The target was the DUF1488 domain-containing protein from Ancylobacter.

Target sequence: MVLHHSAMPADDLPDSREIRFRLRGDKDLITCLVGWDVLDRLGDSEAASRADRLARFEEHRTGIEAAAMRKIDTSGAPDGVLRLKAADILQQ

Starting nanobody, numbered sequentially along the chain: QVQLQESGGGLVQAGGSLRLSCAVSGSIFNIYYNGWYRQAPGKQREFVASIRSDGLNIYRDSVKGRFTISRDNAKNTVYLQMNSLKPEDTAVYYCNAFQYLSGGLVDYEAYWGQGTQVTVSS

A model of the two together, with the target as the first chain:
């Protein structure tokens, strides 16, 4: 399966404390979720607002999407959904 | 089906200002997102600012306080006011849009403009 960046805007989901973004597959979109805690660690601070959190996602989008693509390639995305954890993104 | 046309680019001295416009036309249903992006030669396109129907204006950290995004819904036009310009802001600036279709379906296709050149001389 070949995956592409989608450019679709990300959504902030306060009920689950995640940000949702999408990757484009062959005929489908794959929904990806990254936790607020991961974004806080990427920015080395708690985001002050929804707007700041979404801006931080956009500044890190390339790396987050690359990690998502690698995890889908390794583990798949059953039901078209992938959850990213800190270990998937924050490699030291 | 939906066309976007950027304008307002040009050559400006560092510290100067420009106002970019993005006029949206065609089969418009319900635009919920407009974004500004930029790409310098040999670099990846990067997010600059966006305006959303939920009321959020989002800015790349390096432009906060210098750039302001706004939208005139009556004209279907999005603006990017760029103040205190720096040579690092030199790029082709692109606008995009996402919309809902009739019947409430999400249109997953991004509509992009052709870009407008901004050049900031030191």
């Amino acid at each position: 399966m070949v995956l592409h960046h989608s450019a679709m805007p990300a959504d902030d989901l306060p009920d689950s404390r995640e940000i949702r973004f999408r990757l484009r597959g062959d005929k489908d979109l794959i929904t990806c979720l990254v936790g607020w805690d991961v974004l806080d660690r990427l920015g080395d601070s708690e985001a002050a607002s929804r707007a700041d959190r979404l801006a931080r996602f956009e500044e890190h989008r390339t790396g987050i999407e690359a990690a998502a693509m690698r995890k889908i390639d390794t583990s798949g995305a059953p039901d078209g959904v992938l959850r990213l954890k800190a270990a998937d993104i924050l490699q030291q | 089906q939906v066309q976007l046309q950027e304008s307002g680019g040009g050559l400006v001295q560092a510290g100067g200002s420009l106002r970019l416009s993005c006029a949206v036309s065609g089969s418009i249903f319900n635009i919920y997102y407009n974004g500004w992006y930029r790409q310098a030669p040999g670099k990846q396109r990067e997010f600059v600012a966006s305006i959303r129907s939920d009321g959020l204006n989002i800015y790349r950290d390096s432009v906060k306080g210098r750039f302001t995004i706004s939208r005139d819904n009556a004209k279907n036009t999005v603006y990017l006011q760029m103040n205190s310009l720096k040579p690092e802001d030199t790029a082709v600036y692109y606008c995009n849009a996402f919309q809902y279709l009739s019947g409430g379906l999400v249109d997953y296709e991004a509509y992009w403009g052709q870009g407008t050149q901004v050049t900031v001389s030191s």

All structures and changes in binding described here were computational predictions, not laboratory measurements.

## Design 1: D54P/N57D/Y108I

In the starting binder, CDR2 residue D54 formed a salt bridge with target R50, N57 grazed target A51, and CDR3 residue Y108 rested on target M8 and L29. The mutations were computed to be strongly unfavorable. No reliable complex emerged, possibly because both a charge pair and an aromatic contact had been removed.

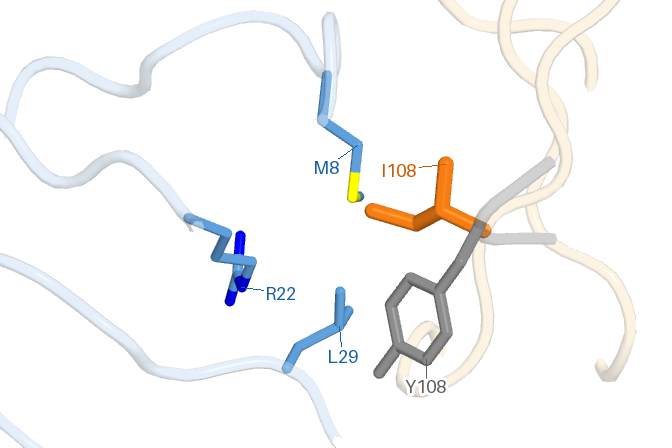
Y108I overlaid on the earlier pose, with the old side chain gray, the new one orange, and target M8, R22 and L29 blue. These views use one predicted model apiece and draw its polar contacts as dashes; only those that persist from model to model count as bonds in the text.

## Design 2: N57T/I58F

Binder I58 sat against A51, L54 and A55 on a target helix, with binder N57 at the edge of that patch. This pair was also computed to be strongly unfavorable. The binder could not be placed with confidence; phenylalanine may have been too bulky to lie so close to the helix.

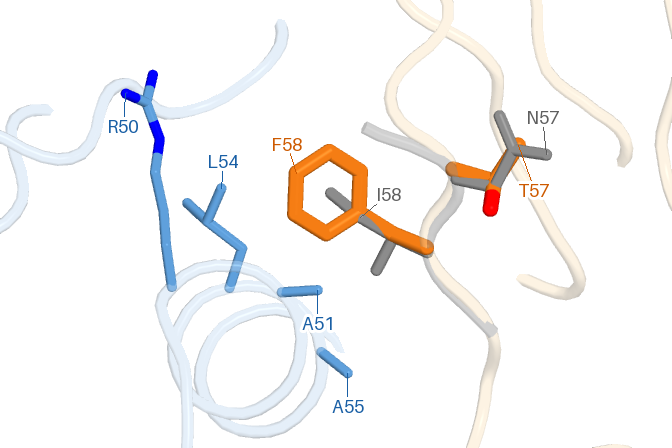
I58F and N57T overlaid on the earlier pose, with target R50, A51, L54 and A55.

## Design 3: Y33L/N57H/F98W

Two binder rings met a target loop, Y33 of CDR1 at P9 and F98 of CDR3 at A7, M8 and P9, while N57 skimmed target A51. The computed effect was highly unfavorable. There was no dependable pose to inspect, but reshaping both loop contacts could have spoiled the fit.

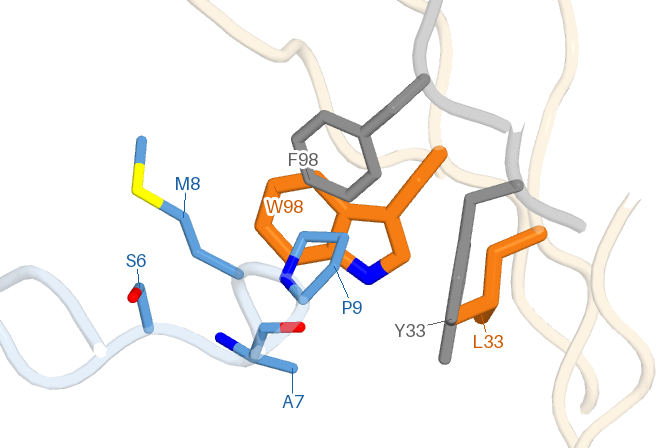
F98W and Y33L beside target S6, A7, M8 and P9.

## Design 4: S53A/I58V/V106A

Binder S53 in CDR2 had no lasting target contact, I58 covered target A51, L54 and A55, and V106 in CDR3 brushed target M8. The set was computed to be favorable and became the running best. V58 kept the same helix contacts, and A106 still brushed M8. Valine, branched like isoleucine but one carbon smaller, may have fitted the helix more comfortably, although no single mutation could be credited.

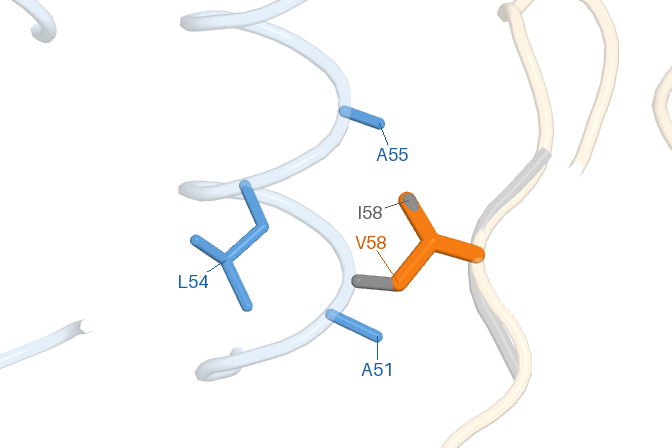
I58V against target A51, L54 and A55.

## Design 5: Y33M/A110D

In the running best, Y33 lay against target P9, and A110 in CDR3 had no regular partner. Mutating them was computed to be strongly unfavorable. M33 still reached P9, and D110 grazed target A7. Binder L105 and Y108 gained contacts with target R22 and R24, respectively, but L56 left target R50, V58 left target A51, and E109 lost its salt bridge to target R24. This suggested a shift toward CDR3 at the expense of the helix contacts.

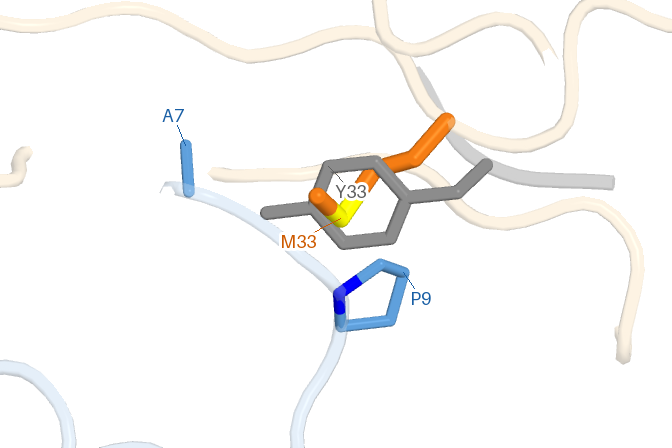
Y33M with target A7 and P9.

## Design 6: Y100L/G104N/A110D

None of these CDR3 residues consistently touched the target. The combination was computed to be unfavorable, so design 4 remained the running best. L100 and N104 made no lasting contacts, D110 settled against target A7, and binder E109 lost its bridge to target R24. Placing a carboxylate against a nonpolar alanine may have carried a desolvation cost.

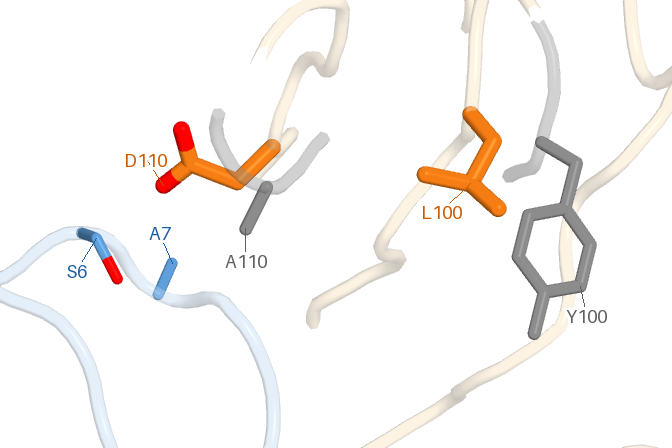
A110D and Y100L with target S6 and A7.

## Design 7: Y59I/D107E

Binder Y59 in CDR2 only skimmed target A55, and D107 in CDR3 had no stable contact. The computed result was strongly unfavorable. I59 still skimmed A55 and E107 found no partner, while the bridge from binder E109 to target R24 disappeared. The contacts at the mutated sites did not explain so large a drop.

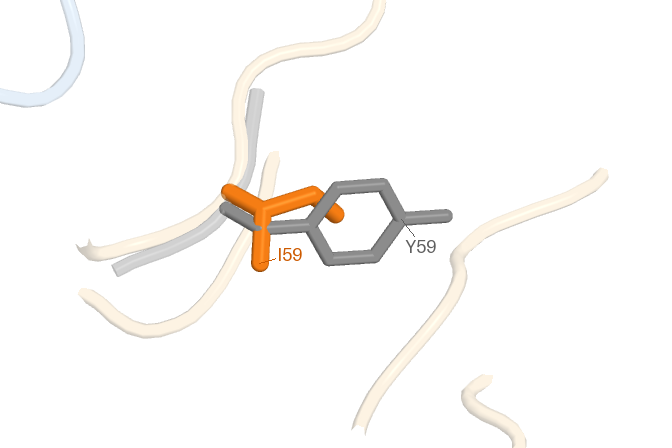
Y59I, with no target residue near enough to be drawn.

## Design 8: N57I/V58I/S102T

Binder N57 lightly touched target A51, V58 rested on target A51, L54 and A55, and S102 in CDR3 had no persistent contact. Together the mutations were computed to be highly unfavorable. I57 remained marginal, and the restored I58 kept L54 and A55 but lost A51. Binder D61 gained contact with target E59, while E109 lost target R24. The result fitted a preference for valine at 58, though replacing N57 or S102 could also have mattered.

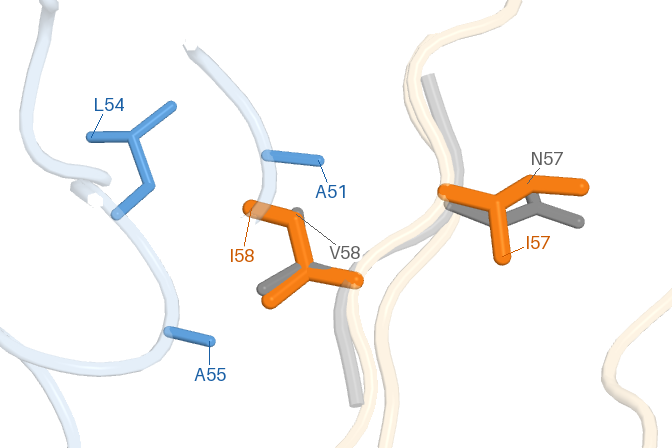
V58I and N57I beside target A51, L54 and A55.

## Design 9: R52D/D107S

Binder R52 in CDR2 hydrogen-bonded to the backbone of target A10 and paired with target D11, but also lay near the like-charged target R50. Binder D107 had no regular partner. The pair of mutations was computed to be strongly unfavorable. Neither new residue engaged the target, and the salt bridges from binder D54 to target R50 and binder E109 to target R24 were lost. An added acid near target D11 and binder D54 may have upset the local charge balance.

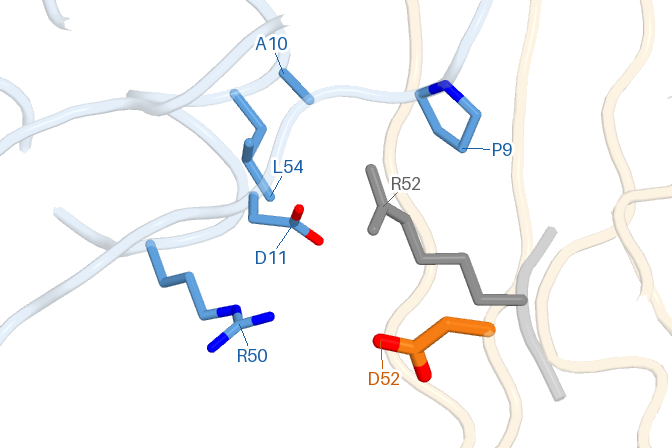
R52D with target P9, A10, D11, R50 and L54.

## Design 10: Y32Q/R52L/Y100L

Binder Y32 in CDR1 grazed target M8 and P9, R52 bonded to target A10 and D11 close to target R50, and Y100 had no lasting contact. Computed to be favorable, this design replaced design 4 as the running best.

L52 lightly touched target R50 and L54, while Q32 and L100 had no stable partners. Binder L105 gained target M8, R22 and L29, and Y108 left L29. The bridge from binder E109 to target R24 vanished here too, so it was apparently dispensable. Leucine may have relieved repulsion from R50 while retaining useful bulk, but its contribution was not isolated.

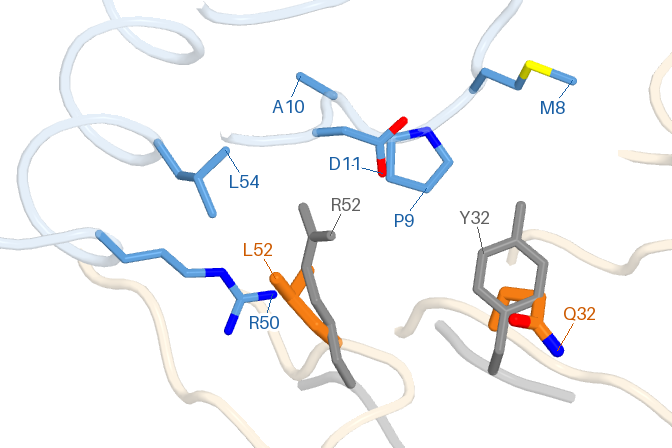
R52L and Y32Q with target M8, P9, A10, D11, R50 and L54.

## Design 11: L52T/F98I/L105V

Binder L52 brushed target R50 and L54, F98 covered target A7 through P9, and L105 lay against target M8, R22 and L29. Shrinking all three was computed to be strongly unfavorable. T52 lost contact, I98 lost M8, and V105 kept only M8. Binder D54 also parted from target R50, and A106 from target R24 and L29. New contacts from binder L100 to target M8 and Y108 to target S6 and A7 seemed too little to compensate.

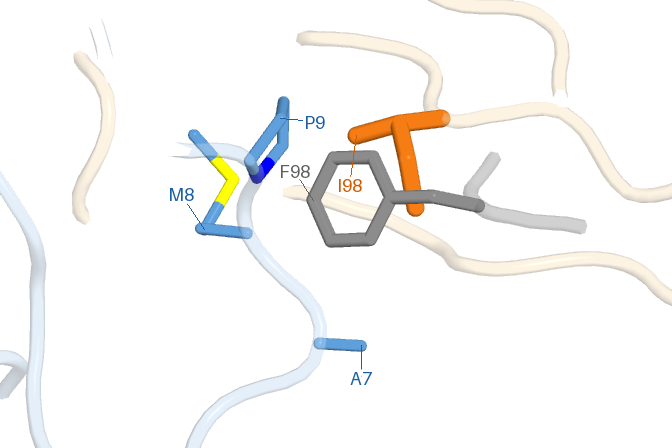
F98I beside target A7, M8 and P9.

## Design 12: F98N/Y108F

In the running best, F98 lay on target A7, M8 and P9. Binder Y108 contacted target S6, M8 and R24, hydrogen-bonding to R24 and the S6 backbone. The change was computed to be favorable, and both mutations were carried forward.

N98 sat against A7 and hydrogen-bonded to its backbone, while F108 now covered A7, M8 and P9. Binder L105 gave up its packing with target M8, R22 and L29. The two mutations may have been complementary, with the ring at 108 taking over the nonpolar surface and the small amide at 98 satisfying a backbone polar group.

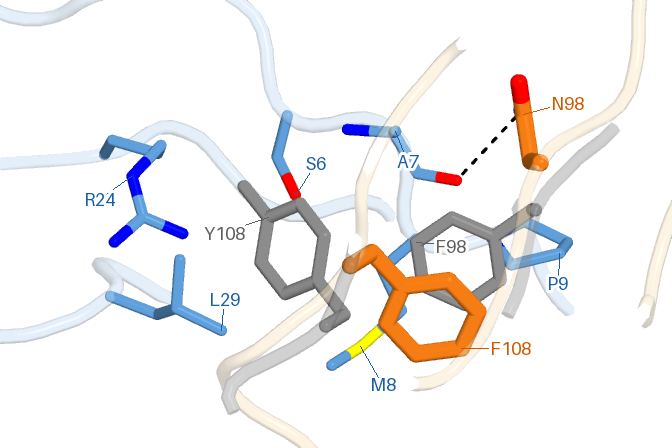
Y108F and F98N with target S6, A7, M8, P9, R24 and L29.

## Design 13: Q32W/L105Y

Binder Q32 and L105 made only glancing contacts, with target P9 and L29 respectively. Installing aromatics was computed to be unfavorable relative to design 12. W32 leaned on P9, but Y105 had no consistent contact. The extra packing brought no net predicted benefit, and the contacts gave no clear reason why.

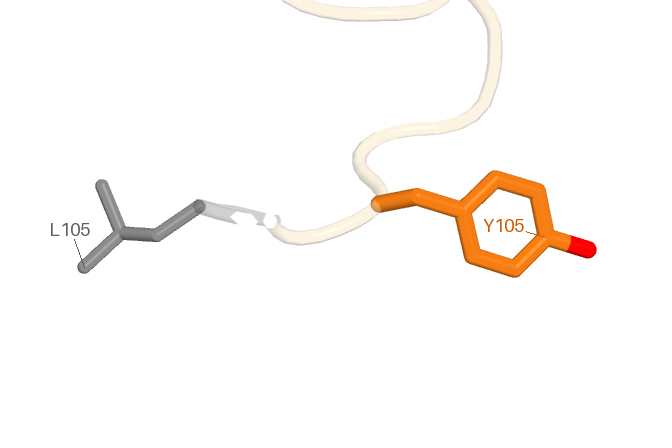
L105Y with the earlier binder overlaid on the new pose and no target residue near enough to be drawn.

## Design 14: V58A/F108R

Binder V58 met the target helix at A51, L54 and A55, and F108 met the target loop at A7, M8 and P9. The computed effect was highly unfavorable, and no reliable pose was found. Alanine was perhaps too small for the helix patch, and charged arginine a poor match for the nonpolar loop.

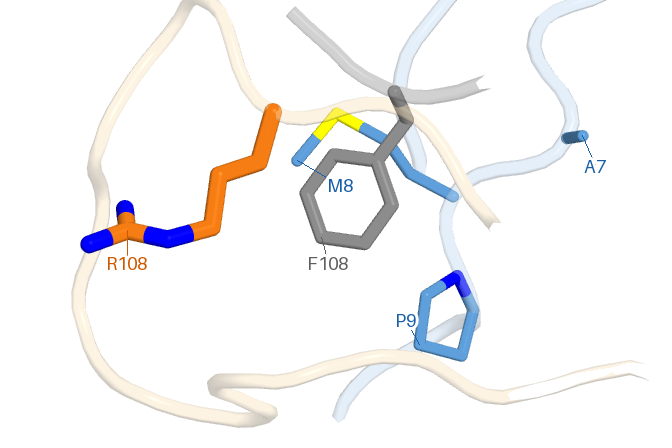
F108R beside target A7, M8 and P9.

## Design 15: Y33K/L56S

Binder Y33 rested on target P9, and L56 in CDR2 lay against target R50 and A51. These replacements were computed to be strongly unfavorable. The binder's placement became uncertain, plausibly because lysine and serine could not replace an aromatic face on proline and a nonpolar side chain on the helix.

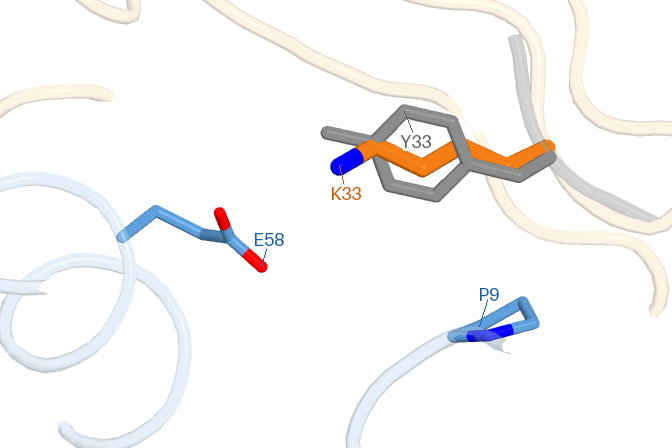
Y33K overlaid on the earlier pose, with target P9 and E58.

## Design 16: D54S/N98M

Binder D54 paired with target R50, and N98 contacted target A7 and hydrogen-bonded to its backbone. The mutations were computed to be strongly unfavorable, leaving no trustworthy complex. Serine lacks the charge for that salt bridge and methionine lacks the amide for that hydrogen bond, so either loss could have contributed.

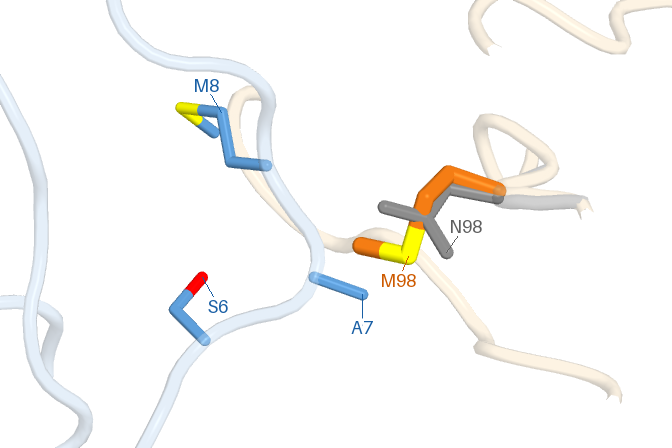
N98M overlaid on the earlier pose, with target S6, A7 and M8.

## Final design and predicted preferences

Design 12 was the best overall. Its accumulated mutations, Y32Q/R52L/S53A/I58V/F98N/Y100L/V106A/Y108F, were computed to be strongly favorable relative to the start, with a confidently predicted interface.

Final sequence: QVQLQESGGGLVQAGGSLRLSCAVSGSIFNIQYNGWYRQAPGKQREFVASILADGLNVYRDSVKGRFTISRDNAKNTVYLQMNSLKPEDTAVYYCNANQLLSGGLADFEAYWGQGTQVTVSS

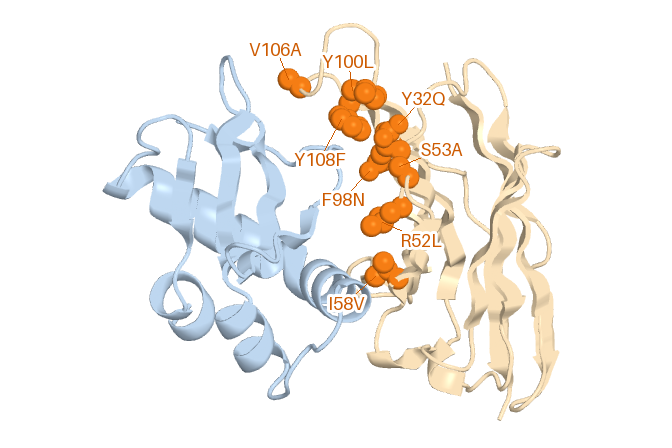
The final complex, with the target pale blue, the binder pale orange, and side chains that differ from the start as orange spheres.

On the target's A7–P9 loop, the predictions favored aromatic rings at binder 33 and 108, tyrosine and phenylalanine respectively, with asparagine at 98 bonding to the backbone. On the target's R50–A55 stretch, they favored an acid at binder 54 to pair with R50, leucines at 52 and 56, and a compact valine at 58. Unmutated framework residues completed the interface: F47 on target A55 and E58, R60 and the D61 backbone at target E59, and K64 paired with target D52.

Because mutations always came in groups, these preferences remained inferences. With that limit, the predictions favored keeping binder N57 and avoiding an acid at binder 52 or 110, anything larger or smaller than valine at 58, loss of the charge at 54, and loss of the ring at 33 or 108.